# Mutations in a minibinder against A7UA95

The target was the protein with UniProt accession A7UA95.

Target sequence: ASLSLLSISDLVPDLQFIFFWMSNAIEILYFIQQKSPAYMQTIELMDDKAGSKESLLSATISANEEAMTILEEVIMYTFQQCVYYITKTLYVVLPGLLDCNPFGTEPSSEQCRRAAGVCVCAVCVMPEAVRRVVSVFQTTSDLLQQYQVHSEIQSQMFAYLFFFTNVSLFNQLIDKGPARGWFQRSRVLQIQASVKILLDWAKGAGHNHLAQKFFAKFCSTVTILASPPQQLSQMSWKALCAEHPSLKPVQLHRILTQYQLMAELGPLPIWQPSSEDEAYIYRTVDLLESFENH

Starting binder: DTSEELRQKIYELLKEAMKLMLEAKRLAREGNLEEAFELLKRAIELMTEALDIARELGDPYLIELAEKLLEMVEKLIELLKRELS

Co-folded model of the target and the binder:
């Protein structure tokens, strides 16, 4: 299949249609929620000469509840469709972050580098794999702003996209990292630099808090793996758990095992799990994360 | 009362129109753009009737609700026409 079929830009017409639908449903739902109480109070103040006020109030409540239910279904359906299309693209492009070299890429143009020093020219300099991932997030942001989607829904969308990115990268690193050489220090430093570009995008777009919360597990993993051996070997298990609360004991143990192997720190365990964690460091059912977020 | 009956009719018209919008959305996603367009035209008819009744009543809440729904469908049709051309 052509790589062009995996581009977020090919999905923009479909996403525009879905976002338009979603944003209008949200606006109407918000109108009902904001104006219906005052409307019902107007009915309550009406002169009830015919005795029909209670029936009208009941009919109004019922109709508002039915309308809100339909609108909520539209919002949920369109949100799920947006997420489906966007994450389908993300799933394909995210693994490239683990293989790309952000340090060795020459800028495509000296003029582009000199002219800006800003995010546009930074995009021209960044590796294609990173650019594809950032482009998905940026296109999503542009569409949400273009259709004036309510800020709460925008936050839920990016929270899920960071969560999806977190799970996808973490699972691939843990599952495929040994065979792909992704735990070697030079590769980890390249991955860290690539992740920093995405985190800088999130900060500039006003989503730093969402990235900190929902992208935490992968970022913690990379931070540990990128640590200098003298620094990391002096940290206790408890200190590492405190610094990286997003990591389960089995995950932290696996990461440290790979780190010790790649840094050639010998076969003797350096980090001793706390007594409460010792029962959990071999729970392989907890090693990989689920894309299901309950 | 006749006023209560007209308000109920407005809500039924708007509810049916929203169901047609949902079905049109599904059809458009499946590639059935002409069929989606016809359902949206029917939704406009229902919303326009609801708006006319709301204006007769002079009910500002129902007028605004119907106007917002109508505007949404009209813009959706314009987007769909651009995709067909």
């Amino acid at each position: 299949a052509s790589l062009s079929l995996l581009s977020i830009s090919d999905l923009v017409p479909d996403l525009q249609f879905i976002f338009f639908w979603m944003s209008n449903a949200i606006e109407i739902l918000y109108f009902i929620q904001q104006k219906s109480p005052a409307y019902m109070q107007t009915i309550e103040l009406m002169d009830d000469k015919a005795g029909s006020k209670e029936s009208l109030l009941s009919a109004t409540i019922s109709a508002n509840e039915e309308a809100m239910t339909i609108l909520e279904e539209v919002i949920m359906y369109t949100f799920q469709q947006c997420v489906y299309y966007i994450t389908k693209t993300l799933y394909v492009v995210l693994p490239g972050l683990l293989d790309c070299n952000p340090f060795g890429t020459e800028p495509s143009s000296e003029q582009c580098r000199r002219a800006a020093g800003v995010c546009v020219c930074a995009v021209c300099v960044m590796p294609e794999a990173v650019r594809r991932v950032v482009s998905v997030f940026q296109t999503t942001s542009d569409l949400l702003q273009q259709y004036q989607v309510h800020s709460e829904i925008q936050s839920q969308m990016f929270a899920y996209l960071f969560f999806f990115t977190n799970v996808s990268l973490f699972n691939q690193l843990i599952d495929k990292g040994p065979a792909r050489g992704w735990f070697q220090r030079s590769r980890v430093l390249q991955i860290q630099a690539s992740v920093k570009i995405l985190l800088d995008w999130a900060k500039g777009a006003g989503h730093n808090h969402l990235a900190q919360k929902f992208f935490a597990k992968f970022c913690s993993t990379v931070t540990i793996l990128a640590s200098p051996p003298q620094q990391l070997s002096q940290m206790s298990w408890k200190a590492l758990c405190a610094e990286h609360p997003s990591l389960k004991p089995v995950q932290l143990h696996r990461i440290l095992t790979q780190y010790q192997l790649m840094a050639e720190l010998g076969p003797l365990p350096i980090w001793q799990p706390s007594s409460e964690d010792e029962a959990y460091i071999y729970r392989t059912v907890d090693l990989l994360e689920s894309f299901e977020n309950h | 009362d006749t006023s209560e009956e007209l308000r109920q009719k407005i809500y039924e018209l708007l509810k049916e129109a929203m169901k047609l919008m949902l079905e049109a959305k599904r059809l458009a996603r499946e590639g059935n753009l002409e069929e989606a367009f016809e359902l949206l035209k029917r939704a406009i008819e229902l919303m326009t009737e609801a708006l006319d009744i709301a204006r007769e009543l002079g009910d500002p809440y129902l007028i605004e609700l119907a106007e917002k729904l109508l505007e949404m469908v009209e813009k959706l049709i314009e987007l769909l026409k651009r995709e067909l051309s």

All structures and outcomes below came from structure prediction, and none was measured in an experiment.

## The binder's first and third helices

Trial 1 changed Leu22 to Val in the first helix of the starting binder, which had no reliable placement on the target and thus no assignable contacts. The mutant fared just as poorly in the prediction, and the start remained the incumbent. The smaller, branched side chain left the placement unresolved.

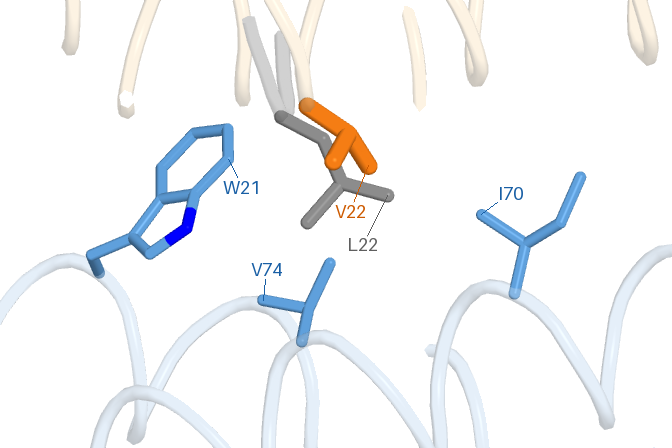
Binder Leu22 to Val, with the old side chain in gray, the new one in orange, and target Trp21, Ile70 and Val74 in blue. The close-ups each come from a single predicted structure, whose polar contacts are dashed; the text goes by what most predictions agree on, which may be fewer bonds.

Trial 2 combined Lys25 to Ile in the binder's first helix with Tyr61 to Leu in its third, again with no known partners for the old residues. The pair came out no better than the start and was dropped. Exchanging these side chains for aliphatic ones produced no dependable interface.

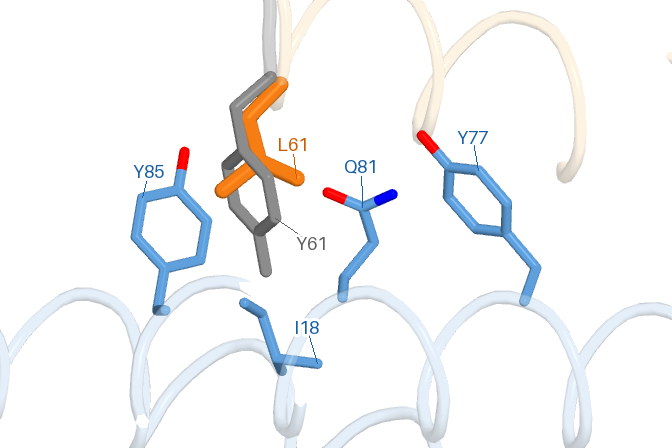
Binder Tyr61 to Leu, with the old binder overlaid on the new pose and target Ile18, Tyr77, Gln81 and Tyr85 shown.

Trial 3 paired Lys25 to Ile with Leu65 to Phe, another third-helix position without assigned contacts. The prediction left this binder level with the start, and neither mutation was kept. Its position on the target was still too uncertain to interpret.

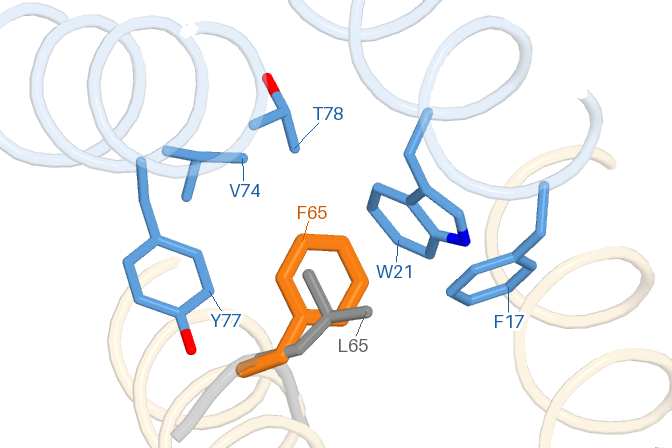
Binder Leu65 to Phe, with the old binder overlaid on the new pose and target Phe17, Trp21, Val74 and Tyr77 shown.

Trial 4 changed the binder's Tyr11 to Leu and Leu65 to Phe; neither original residue had established partners. This design came out far ahead in the prediction and became the incumbent. The binder now had a defined placement, with Leu11 against target Ala59 and Thr60, and Phe65 against target Phe31, Ile32 and Ala67. An aromatic ring plausibly suited that nonpolar cluster. However, Phe65 had not sufficed alongside Ile25, and Leu11 was not tried alone, so the gain belonged to the pair.

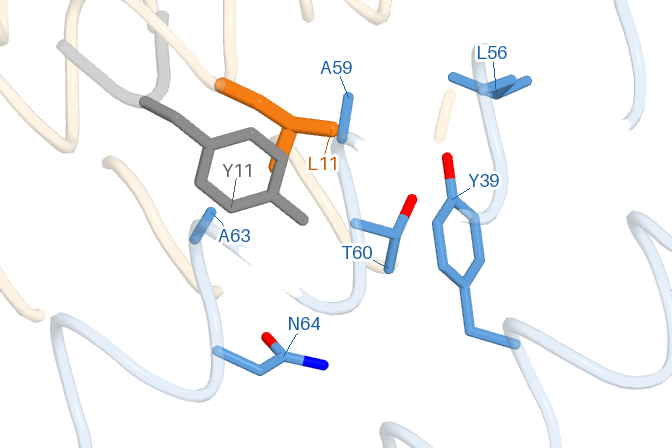
Binder Tyr11 to Leu, shown with target Leu56, Ala59, Thr60, Ala63 and Asn64.

## The surface around target Phe31

Trial 5 changed binder Lys68, which lay against target Ile28 and Phe31, to Leu. The mutant fell far behind in the prediction and was discarded. It no longer had a reliable placement. Although its neighbors were hydrophobic, lysine may have fitted because its long stem could cover them while its charged tip reached solvent or a polar partner.

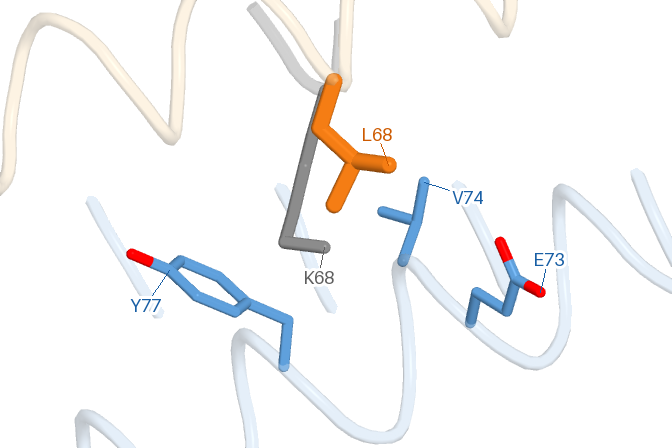
Binder Lys68 to Leu, with the old binder overlaid on the new pose and target Glu73, Val74 and Tyr77 shown.

Trial 6 changed Lys19 to Arg and Tyr61 to Leu. Binder Lys19 had touched target Glu66, while binder Tyr61 had nestled among target Phe31, Lys35, Ser36 and Tyr39 and hydrogen-bonded to target Asn64. The prediction put the pair far behind the incumbent, which was retained. The defined interface disappeared. Losing the tyrosine's ring and hydroxyl was a likely cause, though an effect of the arginine could not be excluded.

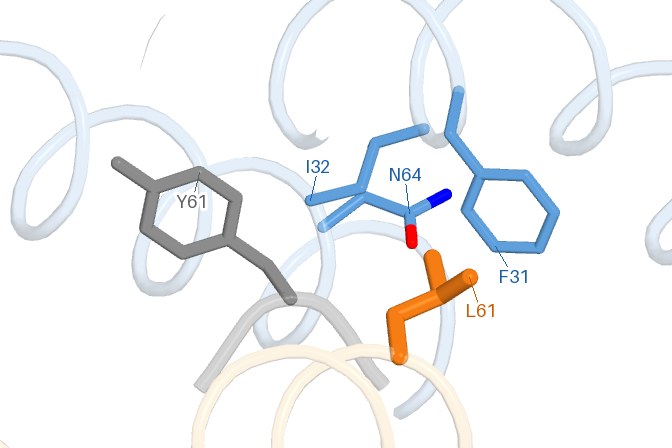
Binder Tyr61 to Leu, with the old binder overlaid on the new pose and target Phe31, Ile32 and Asn64 shown.

## Along the target from Ser55 to Tyr77

Trial 7 changed Lys25 to Leu, where the binder's lysine had rested on target Val74 and Tyr77. This mutation came out ahead in the prediction and was carried forward. Leucine kept both partners and added target Trp21 and Glu73. Nearby, binder Leu22, Ala28 and Arg29 gained contacts with target Glu73, Tyr77 and Met76, respectively. A nonpolar side chain probably suited this largely hydrophobic patch. Isoleucine had not helped here earlier, but those binders carried other mutations and lacked a settled interface.

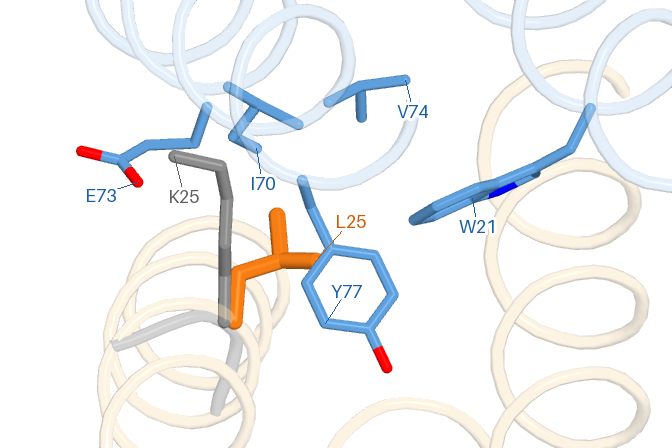
Binder Lys25 to Leu, with the old binder overlaid on the new pose and target Trp21, Glu73, Val74 and Tyr77 shown.

Trial 8 changed Gln8 to Lys and Leu22 to Ala. The binder's glutamine had touched target Ser55 and Leu56, and its leucine target Thr69, Ile70 and Glu73. The result was roughly a tie, and the incumbent stayed. Binder Lys8 kept the glutamine's partners and hydrogen-bonded to target Ser55, whereas binder Ala22 only grazed target Ile70, which also lost contact with binder Met18 and Met21. Gains and losses may have offset each other.

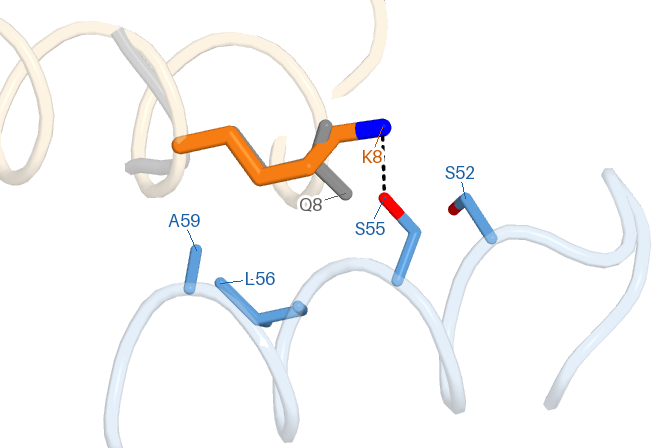
Binder Gln8 to Lys, shown with target Ser52, Ser55, Leu56 and Ala59.

Trial 9 combined Lys15 to Ile, Leu22 to Ala and Leu79 to Arg. In the binder, Lys15 had hydrogen-bonded to target Ser62, Leu22 had touched target Thr69, Ile70 and Glu73, and Leu79 had lain against target Phe17, Ile18, Trp21 and Tyr77. Together the mutations came out ahead in the prediction, and all three were kept.

The binder shifted on the target. Its Ile15 settled against target Ala63, Glu66 and Ala67, and its Ala22 brushed target Ile70 and Val74. Its Arg79 touched target Phe17 and hydrogen-bonded to the backbone of target Pro13. Isoleucine may have suited the flat alanine surface, and arginine an available backbone carbonyl, but no single mutation could be credited.

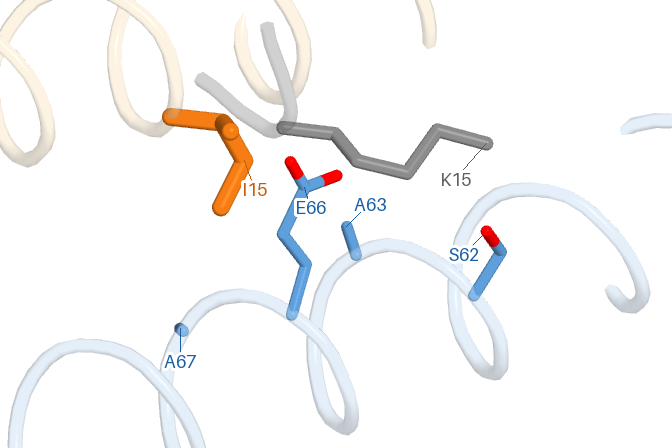
Binder Lys15 to Ile, shown with target Ser62, Ala63, Glu66 and Ala67.

Trial 10 returned binder Leu11, by then against target Thr60 and Ala63, to Tyr. The reversion finished about even with the incumbent and was not adopted. Tyrosine retained both contacts and added a hydrogen bond to target Asn64. Leucine therefore appeared dispensable in this background, whatever its role in trial 4.

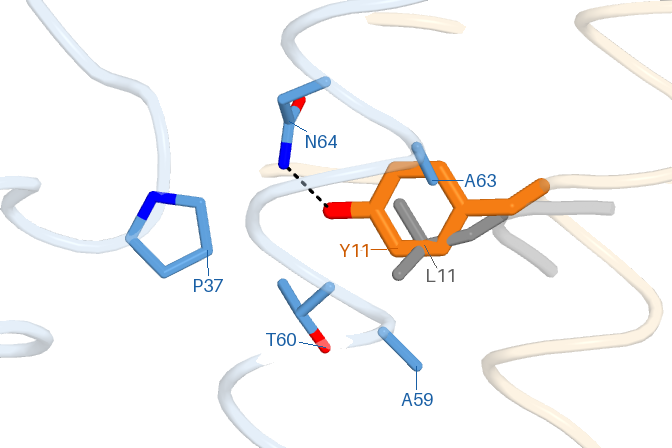
Binder Leu11 to Tyr, shown with target Ala59, Thr60, Ala63 and Asn64.

## The two ends of the interface

Trial 11 changed the binder's Met21 to Phe and Glu83 to Arg. The methionine had touched target Trp21, and the glutamate had no consistent partner. The pair came out neither clearly ahead nor behind, so the incumbent stood. Binder Phe21 reached target Trp21 and Val74, while binder Arg83 formed a salt bridge with target Asp14 and touched target Phe17. Binder Arg79 lost its contacts with target Pro13 and Phe17, suggesting that one arginine had merely taken over from the other.

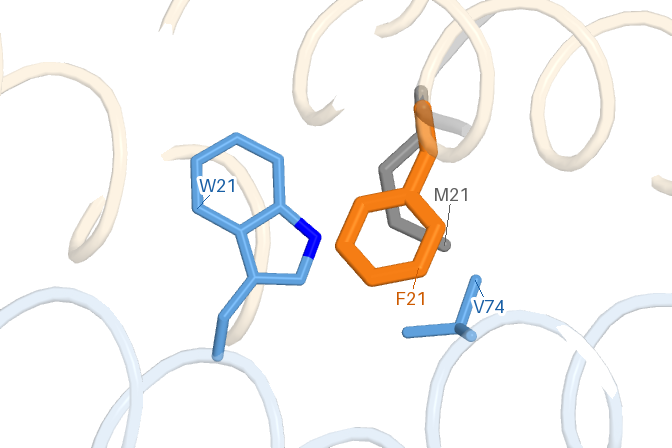
Binder Met21 to Phe, shown with target Trp21 and Val74.

Trial 12 changed binder Leu62, a neighbor of target Tyr39, to Met. The prediction scarcely moved, and leucine was retained. Methionine leaned on the same ring, which apparently accepted either nonpolar side chain.

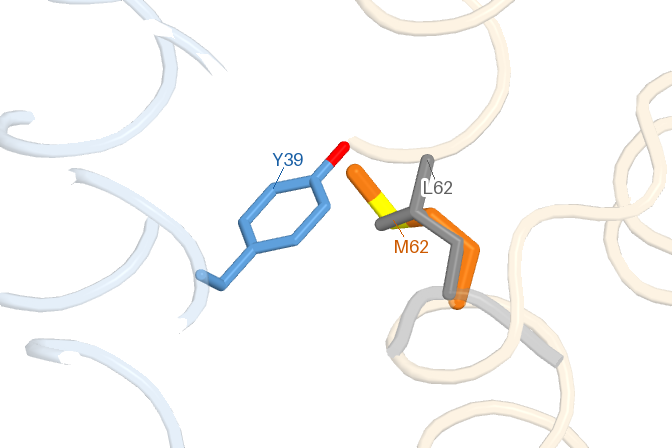
Binder Leu62 to Met, shown with target Tyr39.

Trial 13 changed Gln8 to Lys and Met18 to Leu. Binder Gln8 had hydrogen-bonded to target Ser55 and touched target Leu56 and Ala59; binder Met18 had sat against target Ala67, Ile70 and Leu71. This variant drew about level with the incumbent and was set aside. Both replacements reproduced the old contacts, probably because each preserved the relevant chemistry. A new salt bridge between binder Arg29 and target Asp14 brought no evident benefit.

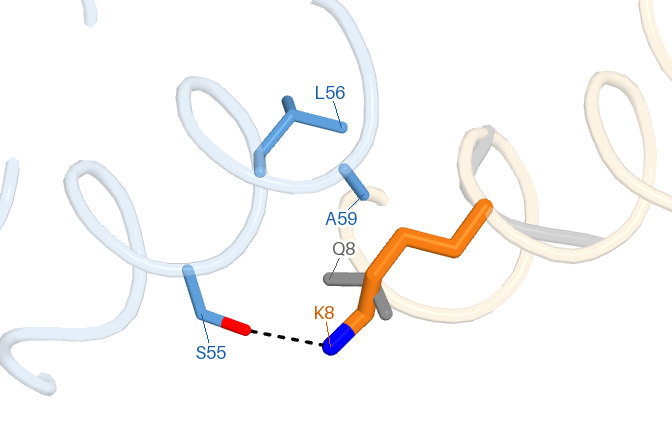
Binder Gln8 to Lys, shown with target Ser55, Leu56 and Ala59.

Trial 14 paired Gln8 to Lys with Met72 to Ala. The binder's glutamine had the partners just described, and its methionine had touched target Trp21 and Asn24. Little separated this design from the incumbent in the prediction, and neither mutation was kept. Lysine again matched the glutamine's contacts, while alanine retained only target Asn24. The contacts did not explain why withdrawing from the tryptophan was tolerated.

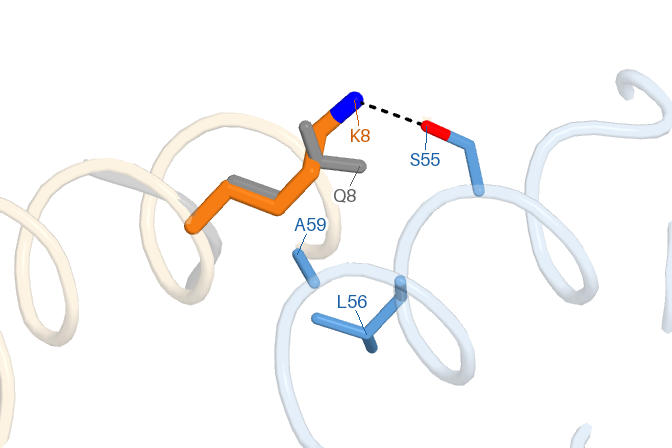
Binder Gln8 to Lys, with target Ser55, Leu56 and Ala59 drawn alongside.

## The interface as a whole

The best design was that of trial 9, which came out far ahead of the start in the prediction. It carried Tyr11 to Leu, Lys15 to Ile, Leu22 to Ala, Lys25 to Leu, Leu65 to Phe and Leu79 to Arg.

Final binder: DTSEELRQKILELLIEAMKLMAEALRLAREGNLEEAFELLKRAIELMTEALDIARELGDPYLIEFAEKLLEMVEKLIERLKRELS

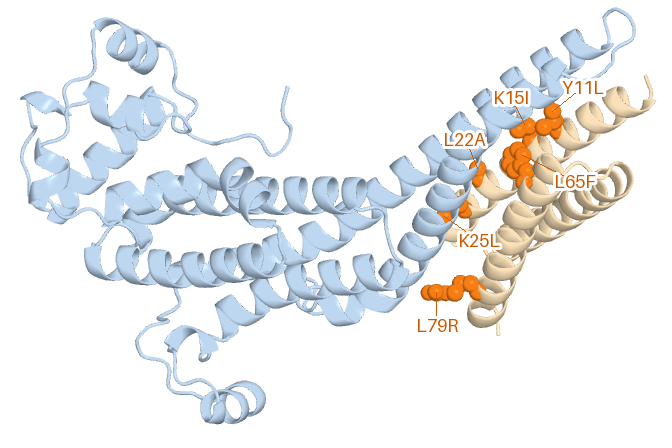
The final complex, with the target in pale blue, the binder in pale orange and side chains that differ from the start as orange spheres.

The predictions favored a nonpolar stripe along the binder's first helix, with Ile15 and Met18 over the target's Ala63 to Leu71 stretch and Leu25 against target Trp21, Val74 and Tyr77. Of these, only Leu25 was shown to help as a single mutation. On the third helix, they favored aromatic Tyr61 and Phe65 around target Phe31, beside binder Lys68, which formed a salt bridge with target Glu27 in the final model. A small residue at binder position 22 and arginine at 79 were favored only as part of a combination.

Binder positions 8, 11, 18, 21, 62, 72 and 83 tolerated the alternatives tried on the best design, and extra polar contacts there gave no clear predicted gain. The mutations to avoid were Lys68 to Leu and, less certainly, Tyr61 to Leu. At those positions, the predictions favored side chains that combined a nonpolar body with a polar tip.